# An antibody Fv against a mycobacterial cupredoxin-like protein

The target was an EfeO-type cupredoxin-like domain-containing protein from Mycobacteriaceae, possibly represented here by a single domain.

Target sequence: MIEGMGFSALGPVAPGTQITIVNNDEVEHSVTSRTKGVFDVHVEGKERATLTAPQEPGEYPFYCLYHPAMLGTLTVK

Starting Fv: VH: QVQLQESGPGLVKPSETLSLTCTVSGFSLTDSYLHWVRQAPGKGLEWLGVIFLIEDTLYNTPFTSRLTISVDTSKNQFSLKLSSVTAADTAVYYCARKEEHGLDHWGQGTLVTVSS VL: EIVLTQSPDFQSVTPKEKVTITCRASQSIVISLHWYQQKPDQSPKLLIKHATTLQSGIPSRFSGSGSGTDFTLTINSLEAEDAATYYCQQTFSYPYTFGQGTKLEIK

The target site combined strand residues His42, Lys46, Glu47 and Arg48 with loop residues Glu26, Val27, Glu28, Glu44, Gly45, Leu65, Tyr66 and His67. Numbering is sequential along each chain. All structures and binding outcomes were computed predictions, not measurements. Each candidate was made from the current lead, initially the starting Fv, and compared with it.

## 1. Heavy-chain Leu53→Asn + His101→Leu + light-chain Ser32→Ala

Heavy-chain Leu53 rested against target Arg48, while His101 lay against target His42 and hydrogen-bonded to Glu44. Light-chain Ser32 hydrogen-bonded to target Glu28. The candidate ranked far lower and could not be placed reliably. Removing two hydrogen-bond donors from acidic partners was a plausible cause, though no mutation was isolated.

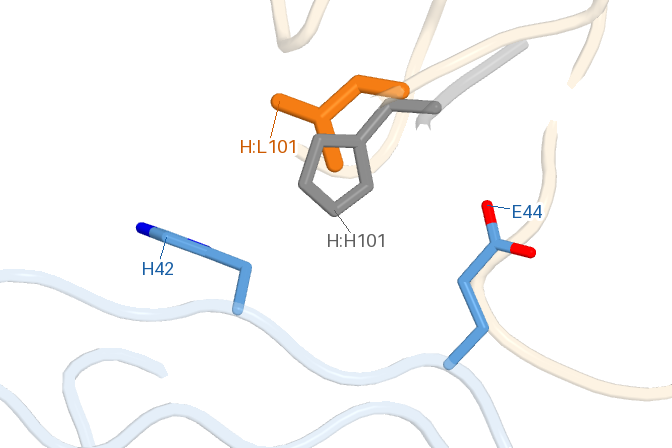
Heavy-chain His101→Leu beside target His42 and Glu44, with the old side chain gray, the new one orange and target residues blue. Each close-up shows one of several predicted models, with close polar atoms joined by dashes; some don't hold up in repeat predictions, and the text doesn't count them.

## 2. Heavy-chain Phe52→Glu + light-chain His50→Val + Phe92→Leu

Heavy-chain Phe52 covered target Lys46 and Glu47. Light-chain His50 touched target His42 and hydrogen-bonded to Glu28 and Tyr66. Light-chain Phe92 met target Tyr66 and His67 and shared a backbone hydrogen bond with Glu28. Predicted binding was much weaker, and the bound geometry was uncertain. Losing three rings and adding a carboxylate near target Glu47 may both have contributed.

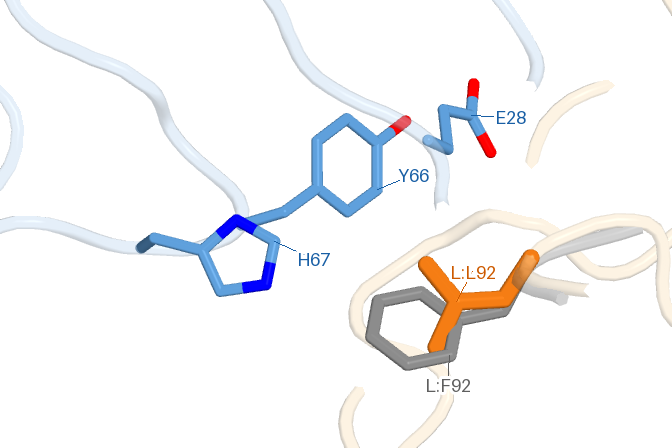
Light-chain Phe92→Leu, overlaid on the earlier pose, with target Glu28, Tyr66 and His67.

## 3. Light-chain Phe92→Arg

This mutation replaced only the ring lying against target Tyr66 and His67. The candidate underperformed in silico, yielding no dependable pose. Since arginine can make the same backbone hydrogen bond, lost aromatic packing was the likelier explanation.

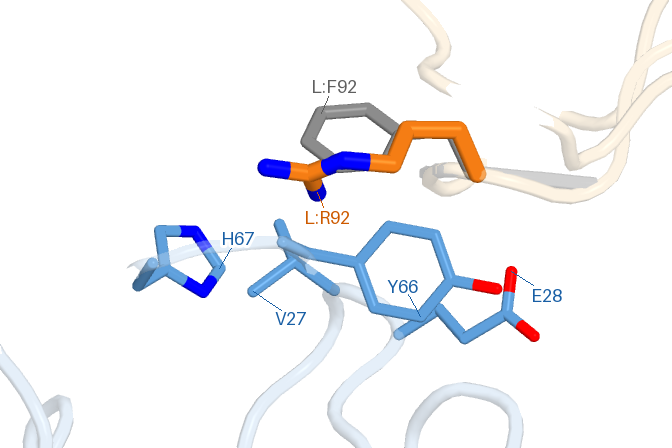
Light-chain Phe92→Arg near target Val27, Glu28, Tyr66 and His67.

## 4. Light-chain Ser32→His

The serine hydrogen-bonded to target Glu28 became an imidazole-bearing residue. This alone was predicted to diminish binding sharply. No reliable complex emerged, but histidine can also donate a hydrogen bond, which suggested a problem of size or geometry.

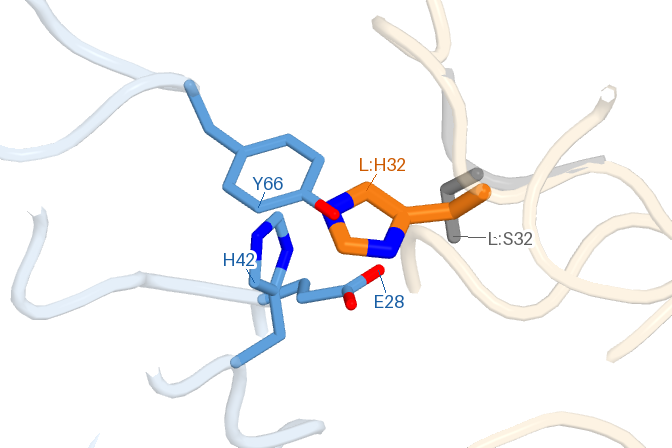
Light-chain Ser32→His, overlaid on the earlier pose, with target Glu28, His42 and Tyr66.

## 5. Light-chain Thr91→Ser

Light-chain Thr91 only grazed target Glu28 and Glu44. The serine candidate ranked higher and became the current lead. Ser91 settled against target Glu44 and hydrogen-bonded to it, while heavy-chain His101 gained a hydrogen bond to the backbone of target His42. Removing threonine's methyl group probably let the hydroxyl approach the carboxylate more easily.

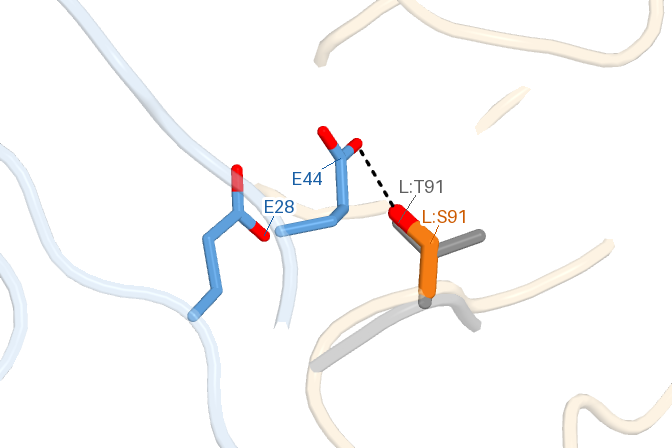
Light-chain Thr91→Ser with target Glu28 and Glu44.

## 6. Heavy-chain Leu58→Phe + light-chain Ser93→Asn

Heavy-chain Leu58 lay against target Glu26, and light-chain Ser93 brushed target Glu26 and Val27. The pair was superior by the score and was carried forward. Asn93 made firmer contact with target Val27, whereas Phe58 scarcely reached target Glu26. Asparagine's extra length may have helped, but the two contributions could not be separated.

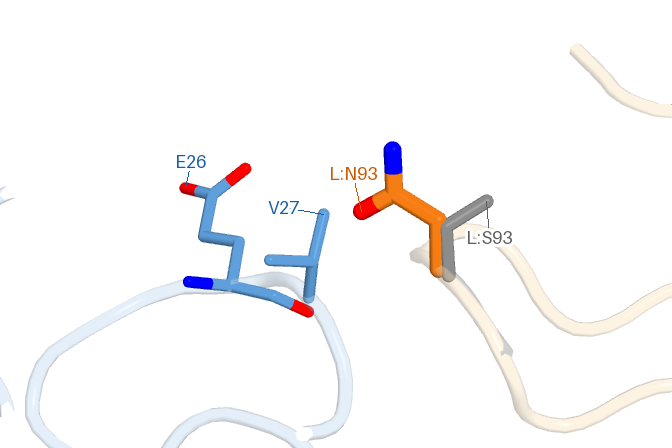
Light-chain Ser93→Asn with target Glu26 and Val27.

## 7. Light-chain Ser32→Tyr + Tyr94→Phe

Light-chain Ser32 hydrogen-bonded to target Glu28. Light-chain Tyr94 covered target Glu26 and Gly45, hydrogen-bonding to the latter's backbone. The candidate was markedly inferior by the score, with no trustworthy pose. Crowding at position 32 would fit the histidine result, although losing the Tyr94 hydroxyl may also have mattered.

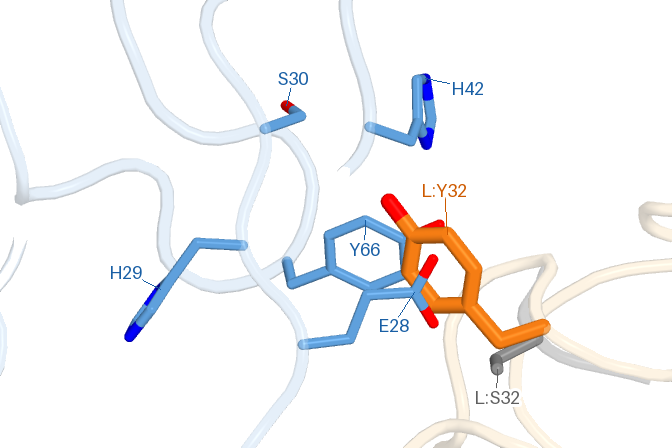
Light-chain Ser32→Tyr, overlaid on the earlier pose, with target Glu28, His29, Ser30, His42 and Tyr66.

## 8. Heavy-chain His101→Phe

Heavy-chain His101 lay against target His42, hydrogen-bonding to its backbone and to target Glu44. Predicted binding was weaker with phenylalanine. The new ring touched both residues but made neither bond. Light-chain Tyr96 gained a hydrogen bond to target Glu44, while light-chain Ser91 lost its packing there. A nonpolar ring apparently could not substitute for histidine's nitrogens.

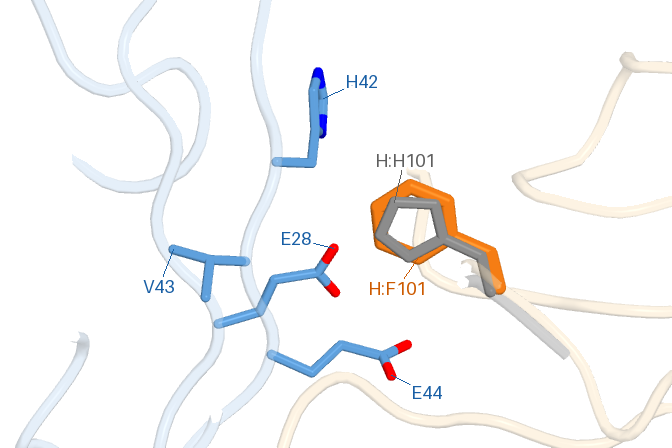
Heavy-chain His101→Phe with target Glu28, His42, Val43 and Glu44.

## 9. Heavy-chain Tyr33→Phe + Leu53→Arg + light-chain Ser32→Gly

Heavy-chain Tyr33 rested on target Glu47 and hydrogen-bonded to the backbone of target Arg48, a residue that heavy-chain Leu53 now only skimmed. Light-chain Ser32 bonded to target Glu28. The combination underperformed badly in silico.

Phe33 contacted target Lys46 and Glu47 but lost the backbone bond, and Gly32 merely grazed target Glu28 and Tyr66. Arg53 hydrogen-bonded to the target Lys46 backbone but brought positive charge near Arg48. In the light chain, Ile31 gained packing against target His42 and Ser91 lost it against target Glu44. Two missing hydroxyls and charge repulsion probably outweighed the gains.

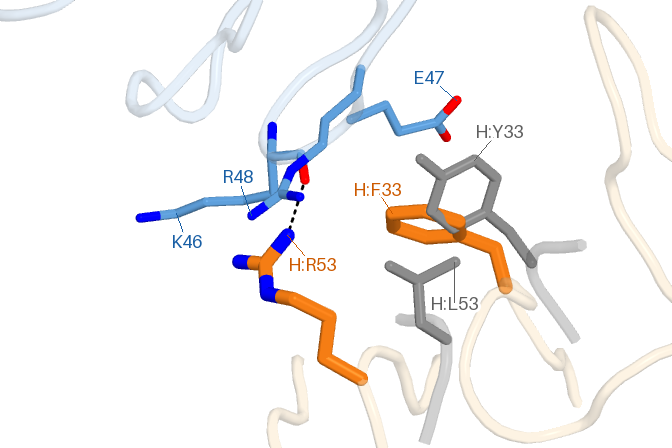
Heavy-chain Tyr33→Phe + Leu53→Arg with target Lys46, Glu47 and Arg48.

## 10. Heavy-chain Phe52→Leu + Ile54→Gly + light-chain Tyr96→Arg

Heavy-chain Phe52 covered target Lys46 and Glu47, Ile54 had no persistent target contact, and light-chain Tyr96 brushed target Glu44 and Glu47. Together the mutations were predicted to boost binding, and this candidate became the current lead.

Arg96 formed a salt bridge with target Glu44, although light-chain Ser91 lost its packing there. Leu52 retained only target Lys46, while heavy-chain Leu53 and Phe58 settled against target Arg48 and Lys46, respectively. Positive charge facing an acidic patch was a plausible benefit, but the smaller heavy-chain residues may also have let their loop fit better.

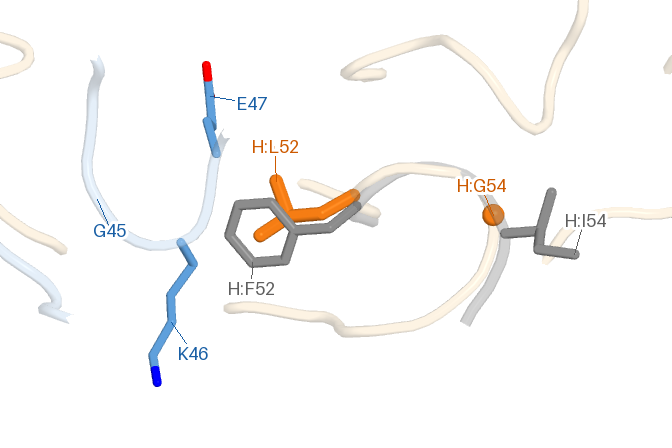
Heavy-chain Phe52→Leu + Ile54→Gly with target Gly45, Lys46 and Glu47.

## 11. Heavy-chain His101→Phe + light-chain Ile31→Val + Tyr94→His

Heavy-chain His101 touched and hydrogen-bonded to target His42 and Glu44. Light-chain Ile31 met target Leu65 and Tyr66, and light-chain Tyr94 engaged target Glu26 and Gly45. This candidate ranked much lower. Phe101 kept only packing with target His42, Val31 reached only target Tyr66, and His94 hardly met its neighbors, losing the bond to target Gly45. Losses at three separate points probably accumulated.

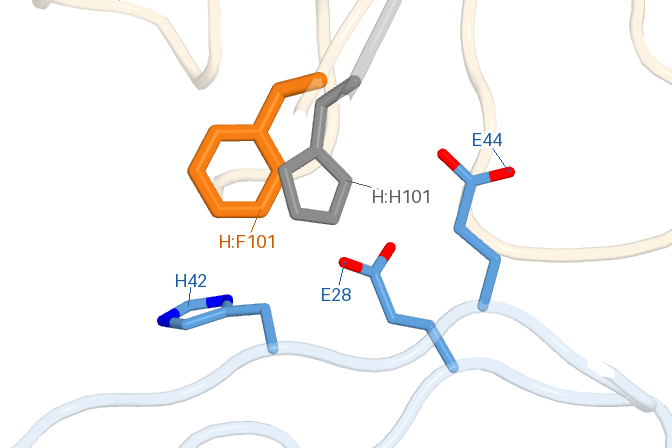
Heavy-chain His101→Phe with target Glu28, His42 and Glu44.

## 12. Heavy-chain Tyr33→Trp

The tyrosine lay on target Glu47 and hydrogen-bonded to the target Arg48 backbone. Tryptophan was inferior by the score. It preserved the packing but not the bond, and heavy-chain Leu53 lost its packing against target Arg48. As phenylalanine had also lost that bond, the placement of tyrosine's hydroxyl seemed more important than ring area.

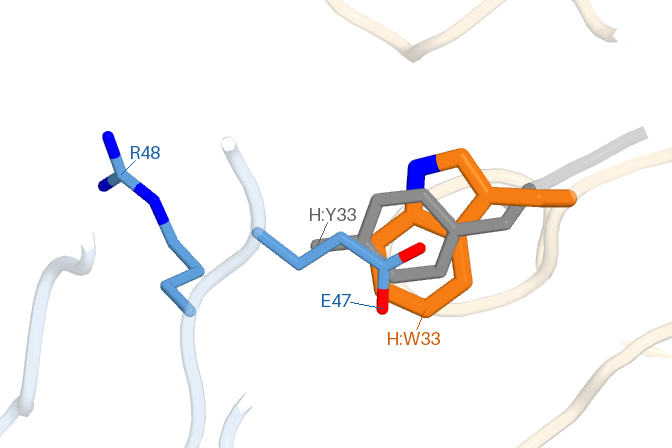
Heavy-chain Tyr33→Trp with target Glu47 and Arg48.

## 13. Heavy-chain Phe58→Asp

Heavy-chain Phe58 contacted target Glu26 and Lys46. Predicted binding was essentially unchanged, and the current lead was retained. Asp58 formed a salt bridge with target Lys46 but sat near the like-charged Glu26, so attraction may have been offset by repulsion and lost packing.

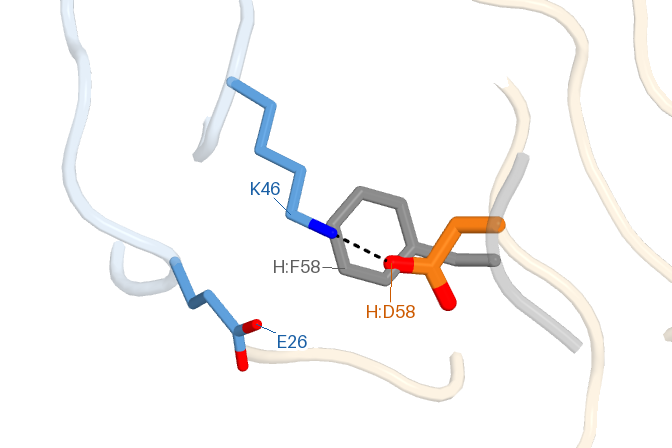
Heavy-chain Phe58→Asp with target Glu26 and Lys46.

## 14. Light-chain Ile31→Leu

The isoleucine nestled against target Leu65 and Tyr66. Its isomer was predicted to diminish binding. Leu31 made only glancing contact with target His42, Leu65 and Tyr66, suggesting that this hydrophobic patch was sensitive to where the side chain branched.

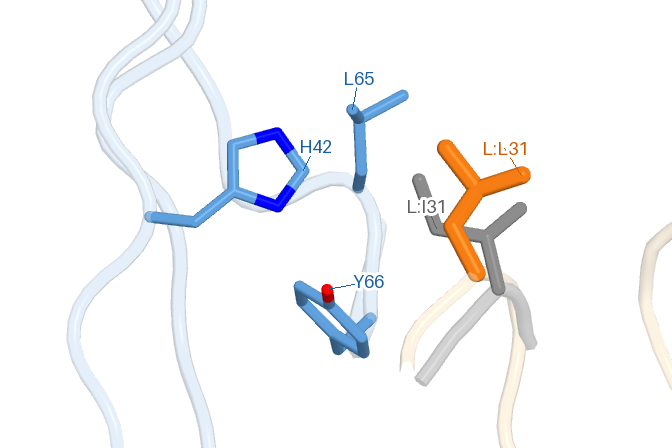
Light-chain Ile31→Leu with target His42, Leu65 and Tyr66.

## 15. Light-chain Ile31→Ser + Ser91→Ile + Phe92→Gln

Light-chain Ile31 met target Leu65 and Tyr66, and Ser91 hydrogen-bonded to target Glu44. Light-chain Phe92 covered target Val27, Tyr66 and His67 and bonded through its backbone to target Glu28. Predicted binding was far weaker.

Ser31 hydrogen-bonded to target Tyr66, and Gln92 kept only the backbone bond. Ile91 pressed against target Glu44, which lost its hydrogen bonds from both that position and heavy-chain His101. The likely fault was mismatched polarity, with polar groups facing the hydrophobic patch and hydrocarbon facing a carboxylate.

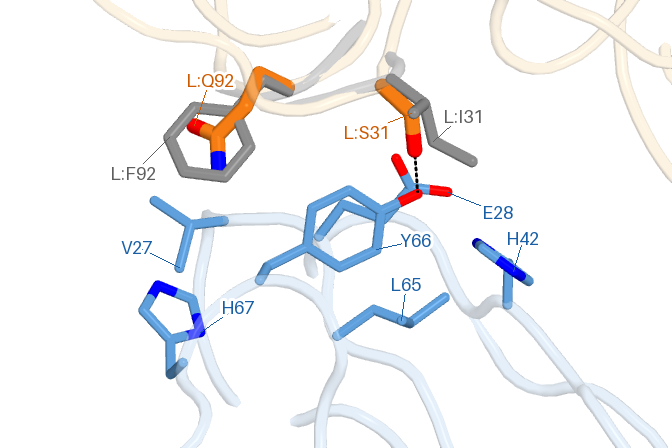
Light-chain Phe92→Gln + Ile31→Ser with target Val27, Glu28, His42, Leu65, Tyr66 and His67.

## The final design and the target's preferences

Candidate 10 was the best overall, ranking far higher than the starting Fv, with moderate confidence in its predicted interface. It carried heavy-chain Phe52→Leu + Ile54→Gly + Leu58→Phe and light-chain Thr91→Ser + Ser93→Asn + Tyr96→Arg.

Final Fv: VH: QVQLQESGPGLVKPSETLSLTCTVSGFSLTDSYLHWVRQAPGKGLEWLGVILLGEDTFYNTPFTSRLTISVDTSKNQFSLKLSSVTAADTAVYYCARKEEHGLDHWGQGTLVTVSS VL: EIVLTQSPDFQSVTPKEKVTITCRASQSIVISLHWYQQKPDQSPKLLIKHATTLQSGIPSRFSGSGSGTDFTLTINSLEAEDAATYYCQQSFNYPRTFGQGTKLEIK

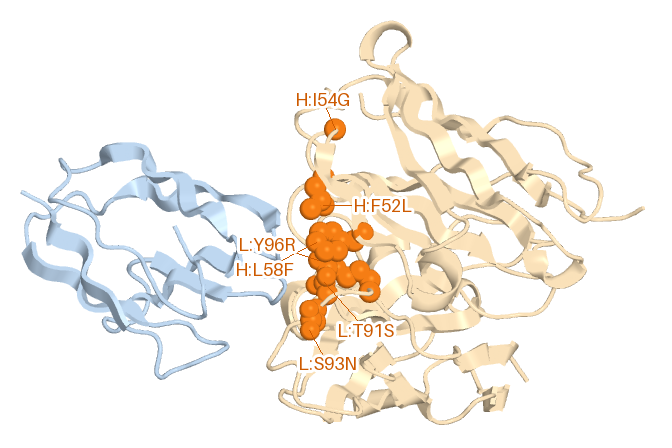
The final complex, with the target pale blue, the binder pale orange and side chains differing from the start as orange spheres.

The predictions favored hydrogen-bond donors and positive charges around target Glu44, supplied by heavy-chain Lys98 and His101 and light-chain Ser91 and Arg96. Lys98 also paired with target Glu47. Target Glu28 was served by light-chain His50 and the small hydroxyl of Ser32; every candidate replacing that serine ranked far lower.

Around target Tyr66, the predictions favored closely fitting hydrophobic side chains, especially light-chain Ile31 and Phe92. They also favored tyrosines at heavy-chain 33 and light-chain 94, combining packing with hydrogen bonds to the target backbone, although Tyr94 was never changed alone. Heavy-chain 58 accepted either phenylalanine or aspartate.

By these predictions, the changes to avoid were adding bulk at light-chain 32, removing donors at heavy-chain 101, reshaping light-chain 31, making light-chain 92 polar and, more tentatively, placing like charges beside target Glu47 or Arg48.